Interviewer: The target is an SHSP domain-containing protein from Cicadellinae: MITRPELSHMASPSSNSSSSFVIDKDGLKLTLDVQQYRPEDLTVRVVDDFIIVEGKHEERSNTGGYVSLQFTRQFKIPTDIDREALKSHLSSDGILQIEAPKLQKLSPSEGRTIPITQTNRPALKKAE

The starting design is an 82-residue minibinder: MKILTKFKFDFFIQELDNGTYIVYLYTEIEWIDEDGNTYYEIIYESIEIDKNNKLLEYLKLNLIALKEKYKEFLKKFKKFLQ

Backbone model:
């Protein structure tokens, strides 16, 4: 938000008590205070190496003035995070929590079994 | 503890055809924690506001002051990295 204290506190960009961005041995966790936004006005997407959170909100003042707010926050996903396992939860008090674990051994998991289809025909067929 | 490696803040104010103003805000932040994890965020914000709303004047003044404050911090920070 405009003139928000976290914009004036350079040494701790995540010092807002209602938001955080943490990477540790267990994975990635984002917490955002989005209480000003209705659930239908929020979106969470993954594009390339980023988690993208967007929101839109409109207000009309008592004097009839119009204010419309929009935000887009993009958080880079480290390469050792399993982005396919991202989960998003929105609490009733307006806290959006996004989390994902670290990649295990392989990406994804331990590999993918590829089915073998039997054609019931010889591989070599003489073209005529 | 945490090491700020990049910070950029800018804004742009545009007057719309209907007599309102839209303020675009851009913030780019990168830092490294004690364990060497790199954090990178980009924040885009837009605020559309009536030209007669006193919030517009307050917004302009605060954005300019905030931008200058961050420029001065970044100058000091870069000196420490040399």
């Amino acid at each position: 938000m405009i003139t928000r204290p976290e914009l004036s506190h350079m040494a701790s960009p995540s010092s807002n008590s209602s938001s955080s961005f943490v990477i540790d041995k267990d994975g990635l966790k984002l917490t955002l205070d989005v209480q000003q936004y209705r659930p239908e006005d929020l979106t969470v997407r993954v594009v390339d190496d980023f988690i993208i959170v967007e929101g839109k909100h409109e207000e009309r003042s008592n004097t009839g003035g119009y204010v419309s707010l929009q935000f887009t926050r993009q958080f880079k996903i480290p390469t050792d995070i399993d982005r396919e396992a991202l989960k998003s939860h929105l609490s009733s008090d307006g806290i959006l929590q996004i989390e994902a674990p670290k990649l295990q051994k392989l990406s994804p998991s331990e590999g993918r079994t590829i089915p073998i289809t039997q054609t019931n025909r010889p591989a070599l067929k003489k073209a005529e | 503890m945490k090491i700020l490696t990049k910070f950029k803040f800018d804004f742009f104010i545009q007057e719309l055809d209907n007599g309102t103003y839209i303020v675009y805000l851009y913030t780019e932040i990168e830092w490294i924690d004690e364990d060497g994890n790199t954090y990178y965020e980009i924040i885009y914000e837009s605020i559309e506001i009536d030209k007669n709303n006193k919030l517009l004047e307050y917004l302009k003044l605060n954005l300019i002051a905030l931008k200058e404050k961050y420029k001065e911090f970044l100058k000091k920070f870069k000196k420490f990295l040399q």

How does it sit?

Designer: Its third strand pairs with the target's strand from Y66 to K76 through backbone hydrogen bonds. At one end, binder side chains meet the target's F21 to I23, while the binder's helix lies near the target's N-terminal segment. All structures and binding effects here come from computation, with nothing measured.

Interviewer: What does Y39W/E41R/I42L do to the binder?

Designer: Y39 rests on the target's F21, V22 and I23 and hydrogen-bonds to the I23 backbone. E41 touches target F21 and F75 and forms a salt bridge with R73, while I42 pairs with Q74. The mutant is a large predicted loss, with no reliable pose. Arginine facing the target's R73 may turn attraction into repulsion, though the other mutations could contribute.

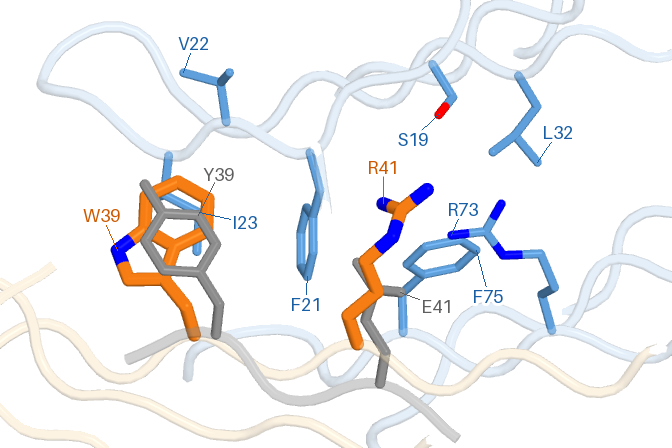
E41R and Y39W laid onto the earlier pose near target F21, I23 and R73, with old side chains gray, new ones orange and target residues blue. Throughout, dashed lines are the polar contacts of just the one model drawn; some don't hold up in repeat predictions, and the text doesn't count them.

Interviewer: And I29M/E45D/E48T/D50K?

Designer: I29 touches target P13, and E45 touches F71. E48 and D50 pair with the target's S68 and Y66 and lie against Y66 and G65, respectively. Predicted binding is essentially unchanged. The pose shifts, M29 loses steady contact and D45 only grazes the target. T48 and K50 keep the backbone pairing, which may explain the tolerance.

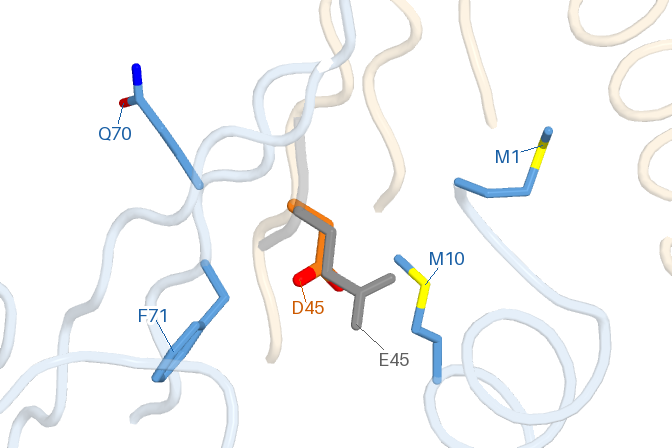
E45D beside target M10, Q70 and F71.

Interviewer: How about Y39N/E48A/L63I?

Designer: Y39 covers target F21 to I23, E48 pairs with S68, and L63 brushes I2. This is a far poorer predicted binder, with no dependable placement. Asparagine probably cannot replace the tyrosine ring on that hydrophobic patch, though its effect is not isolated.

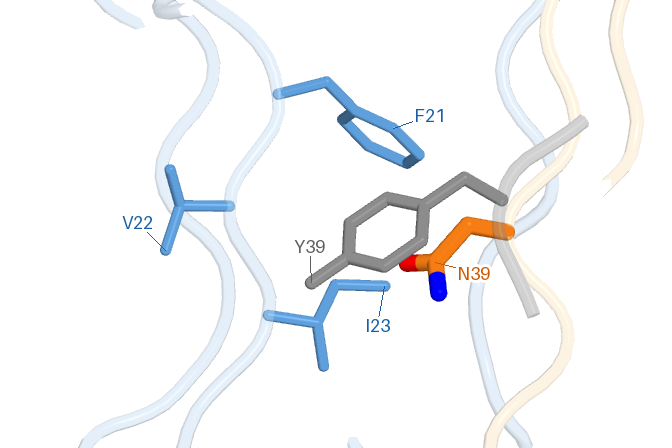
Y39N with target F21, V22 and I23.

Interviewer: What happens with N37M/T38Q/E41A?

Designer: N37 hydrogen-bonds to the backbone of target I23, T38 grazes that residue, and E41 bridges to R73. The predicted effect is strongly negative, and the pose becomes uncertain. Neither methionine nor alanine can replace those polar side-chain interactions, which is a plausible cause.

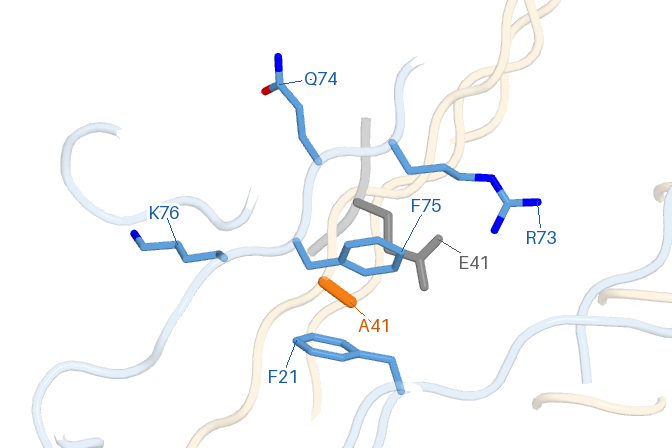
E41A with target F21, R73 and F75.

Interviewer: Take E45D/E48D/N62L.

Designer: E45 lies against target F71 and E48 against Y66, while N62 has no steady partner. The mutant is expected to be a weaker binder. In a shifted pose, D45 hardly reaches F71, D48 touches S68 instead of Y66, and L62 finds nothing. Shorter side chains may cover the aromatics less well, but E45D appeared earlier without a net loss.

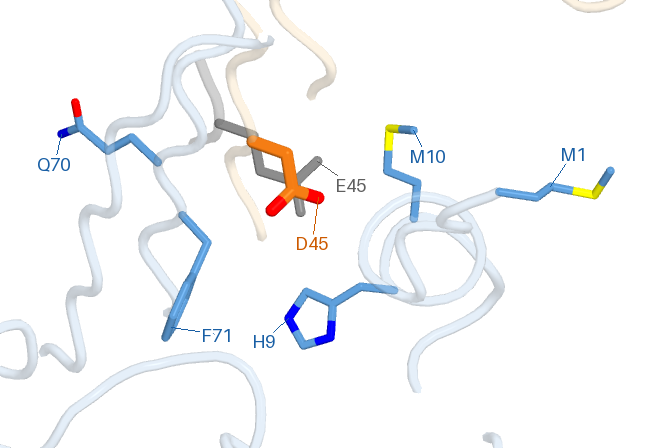
E45D near target H9, M10, Q70 and F71.

Interviewer: What about Y40F/E41A/L66F?

Designer: Y40 rests on the target's F50 and K76 and pairs with the K76 backbone. E41 holds the salt bridge, and L66 skims target L7. There is a large predicted loss, and no trustworthy pose. The recurrence of E41A suggests that the link to target R73 matters, without clearing the other mutations.

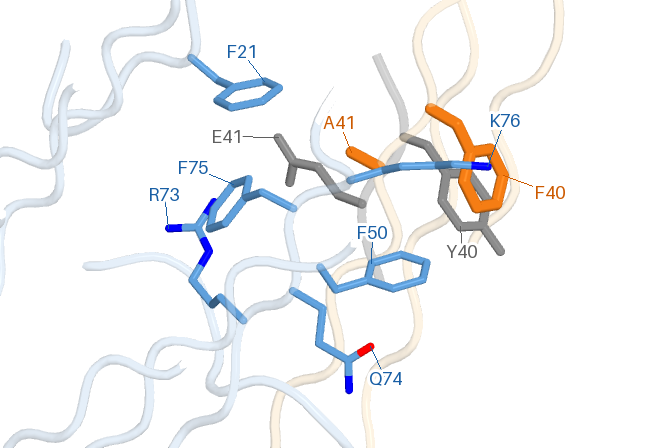
Y40F and E41A with target F50, R73, F75 and K76.

Interviewer: And K69E/F73A/L74K, in the helix?

Designer: None of the original residues touches the target steadily. The predicted effect is neutral. The pose moves, with E69 brushing target P5 and A73 brushing I2, probably too lightly to matter.

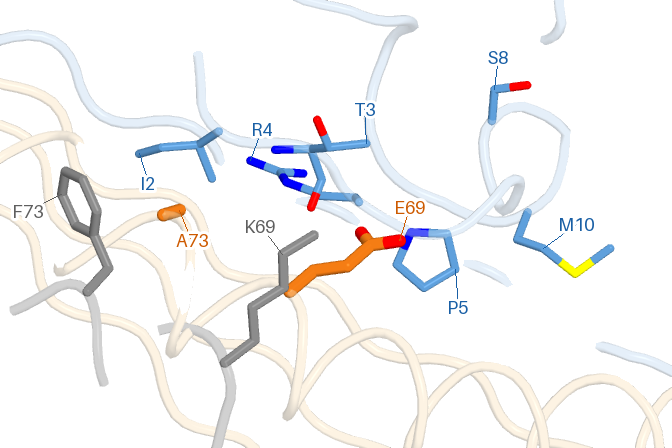
K69E and F73A near target I2 and P5.

Interviewer: How does L25G/Y39H/E41R/E48Q fare?

Designer: L25 has no steady contact, Y39 and E41 both meet target F21, and E48 lies against Y66. This mutant is expected to be a much weaker binder, and cannot be placed with confidence. A positive charge again faces target R73, histidine offers less hydrophobic surface than tyrosine, and glycine may destabilize the binder's sheet. Any could be responsible.

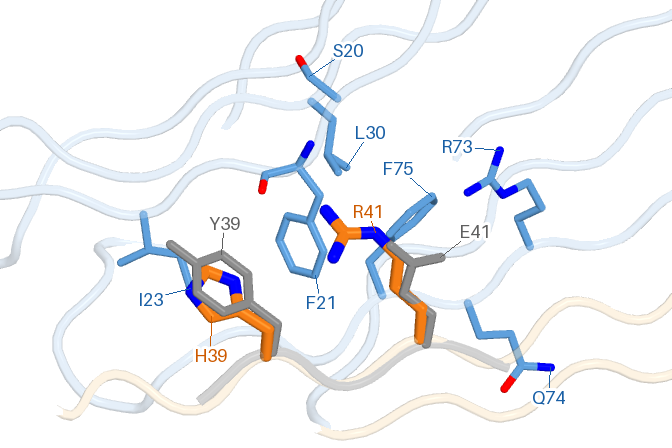
E41R and Y39H laid onto the earlier pose near target F21, I23 and R73.

Interviewer: What comes of E48R/Y58W/L59M?

Designer: E48 pairs with target S68, Y58 just reaches T3, and L59 has no regular partner. There is no clear predicted gain or loss. With a shift in pose, R48 keeps the pairing, W58 meets target R4 and L7, and M59 also meets L7. The contacts don't explain why that added packing brings no benefit.

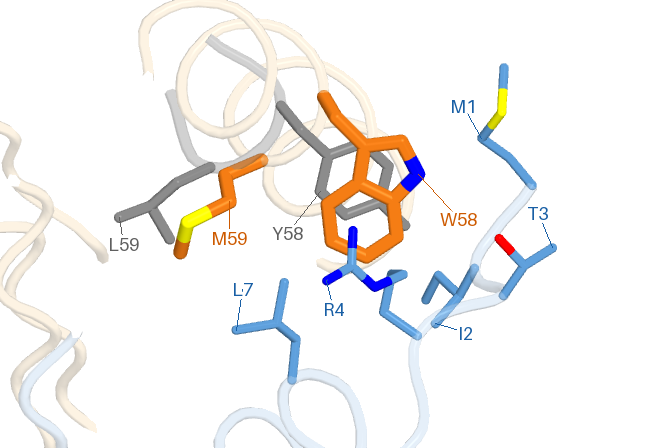
Y58W and L59M beside target R4 and L7.

Interviewer: And W31Y/L59Y/F73A?

Designer: W31 rests on target F21, while L59 and F73 lack steady contacts. It is about as good a predicted binder as before. The pose adjusts, and Y59 meets target M10 and A11, but Y31 only grazes F21 and binder I29 leaves P13. These changes may cancel.

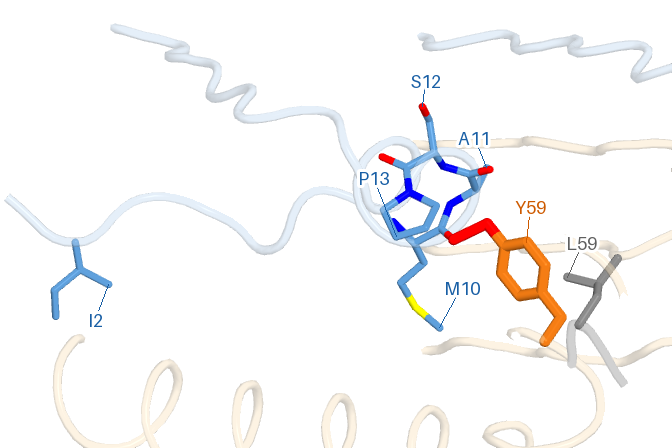
L59Y beside target M10 and A11.

Interviewer: What does E41P/L59V/F73I do?

Designer: Of the old residues, only E41 engages the target steadily, at F21, R73 and F75. The predicted effect is strongly negative, with no convincing pose. Proline removes the salt bridge and lacks a backbone NH, so it probably disrupts the strand too.

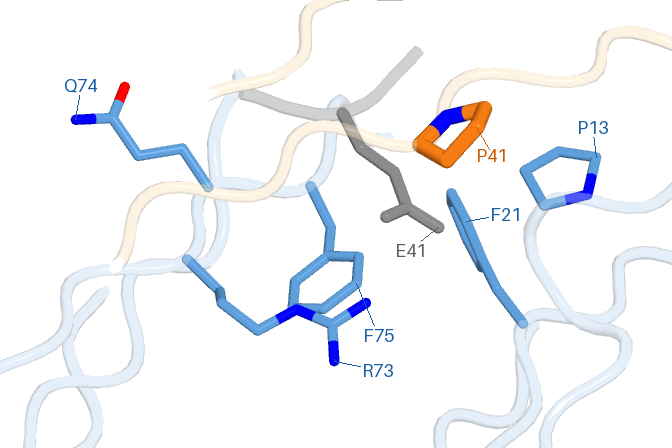
E41P laid onto the earlier pose near target F21, R73 and F75.

Interviewer: How about T38S/I47V/D50V?

Designer: T38 brushes target I23, I47 sits against L69, and D50 pairs with Y66. Predicted binding holds level. Although the pose shifts, S38, V47 and V50 keep those same partners, suggesting that this end of the strand accepts small, branched side chains.

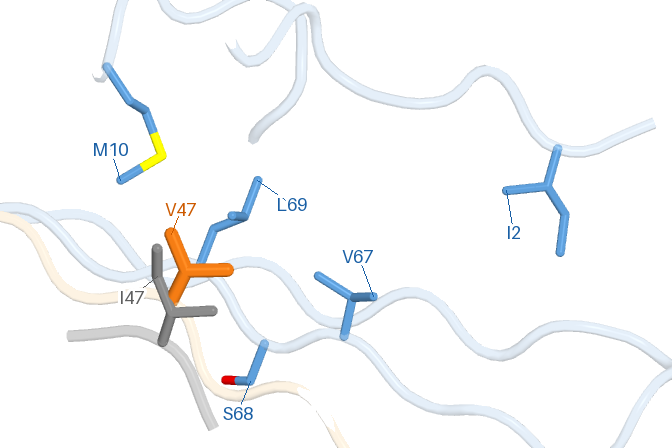
I47V with target V67, S68 and L69.

Interviewer: And I47M/E48D/L59V?

Designer: I47 touches target L69, E48 lies on Y66, and L59 has no steady contact. Again, little predicted change. In the altered pose, M47 spans target A11, V67 and L69, while D48 keeps its backbone pairing but leaves Y66, so gains may offset losses. E48D and L59V evidently need not be harmful.

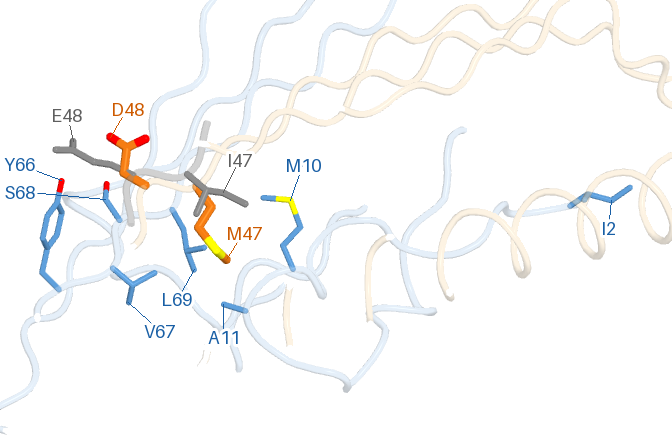
I47M and E48D with target A11 and Y66 to L69.

Interviewer: What happens with F7L/N37V/E41Q/L66R?

Designer: F7 has no steady contact, N37 bonds to target I23, E41 bridges to R73, and L66 skims the target's L7. The mutant is expected to bind about equally well. V37 still touches I23, R66 bonds to the target's M10 backbone, and Q41 hydrogen-bonds to R73 while touching F75. A neutral hydrogen-bond acceptor may therefore suffice at position 41, and the N37 bond looks dispensable here.

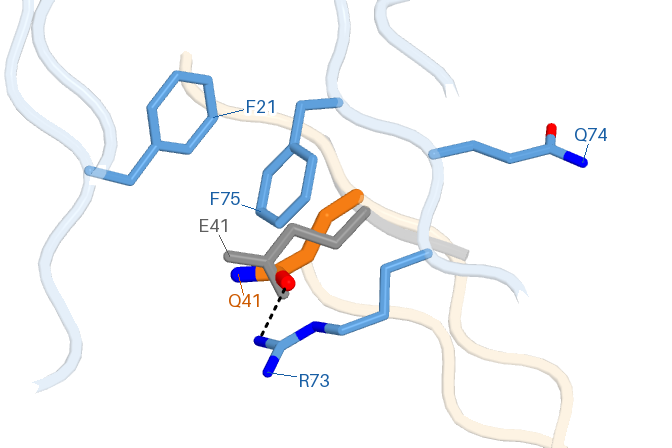
E41Q with target R73 and F75.

Interviewer: And I3E/E48I/D50K?

Designer: I3 has no steady contact. E48 lies on target Y66 and pairs with S68, while D50 touches G65 and pairs with Y66. This is a predicted gain, and the mutant replaces the starting design as the best design so far. The pose shifts and the pairing survives, with I48 against target Y66 and S68, K50 against Y66, and E3 without a steady partner. Isoleucine favors strands and suits an aromatic neighbor, which may help. D50K appeared earlier without a gain, but no mutation is isolated.

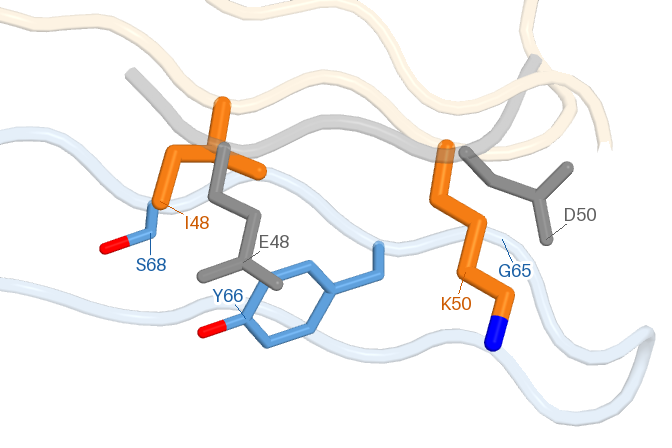
E48I and D50K with target G65, Y66 and S68.

Interviewer: With those carried forward, what does Y40D/I42N/I43E/L66I do?

Designer: Y40 rests on target F50 and K76, I42 pairs with Q74, I43 lies against R73, and L66 now touches M10. The result is a far poorer predicted binder with no reliable pose, so it is dropped. Losing the ring and hydrophobic side chains probably weakens packing, and aspartate and asparagine are poor strand formers.

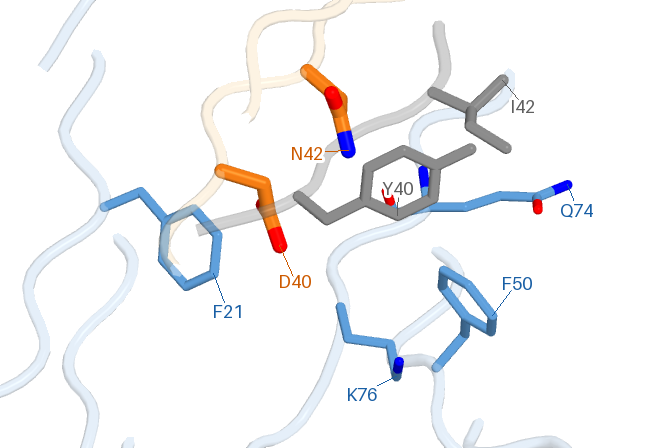
Y40D and I42N laid onto the earlier pose near target F50, Q74 and K76.

Interviewer: And L4I/L59Y/N62E/F77Y?

Designer: In the best design so far, none of these positions touches the target steadily. The mutant is expected to be a stronger binder, and is kept. Y59 hydrogen-bonds to the target's P5 backbone and rests on L7, E62 grazes L7 and M10, and I4 and Y77 make no steady contact. Binder F9, L25 and T27 now engage target H9, though I48 loses its packing against S68. A better hold on the N-terminal segment may explain the gain. L59Y brought no gain in other company, so it cannot take sole credit.

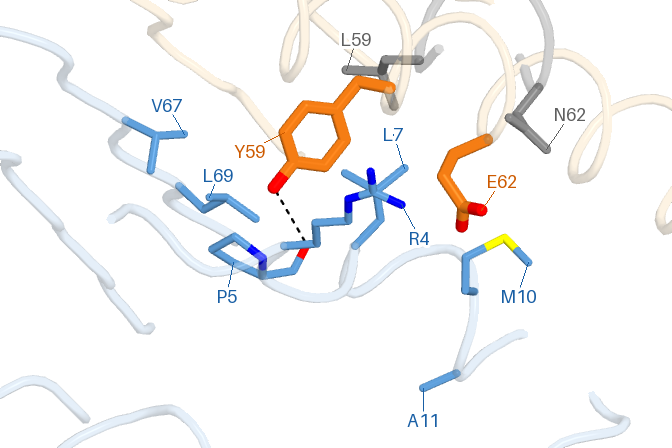
L59Y and N62E near target P5, L7 and M10.

Interviewer: Which design comes out best overall?

Designer: That one, a better predicted binder than the start, with a confidently modelled interface. It carries I3E/L4I/E48I/D50K/L59Y/N62E/F77Y: MKEITKFKFDFFIQELDNGTYIVYLYTEIEWIDEDGNTYYEIIYESIIIKKNNKLLEYYKLELIALKEKYKEFLKKYKKFLQ

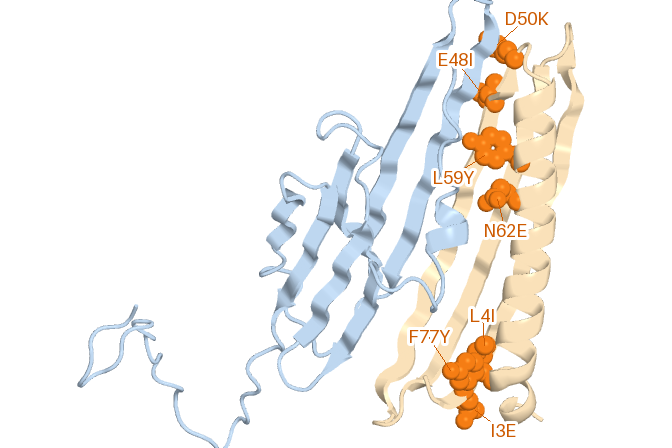
The final complex, with the target pale blue, the binder pale orange and side chains that differ from the start as orange spheres.

Interviewer: What does this target want from a binder?

Designer: The predictions favor an unbroken strand, binder positions 40 to 50, paired with target Y66 to K76. They favor tyrosine at 39 against target F21 to I23, tyrosine at 40 against F50 and K76, and glutamate or glutamine at 41 facing R73. Hydrophobic residues suit 42, 43 and 47, and glutamate at 45 reaches target F71 and H9. Positions 48 and 50 are more permissive, with isoleucine and lysine against target Y66 in the best design. That design also holds the target's N-terminal segment, with tyrosine at 59 and binder sheet residues around target H9.

The predictions argue against arginine, alanine or proline at 41, replacing either tyrosine at 39 and 40, and putting polar residues at 42 and 43. Those mutations always came with others, so their individual effects remain inferred.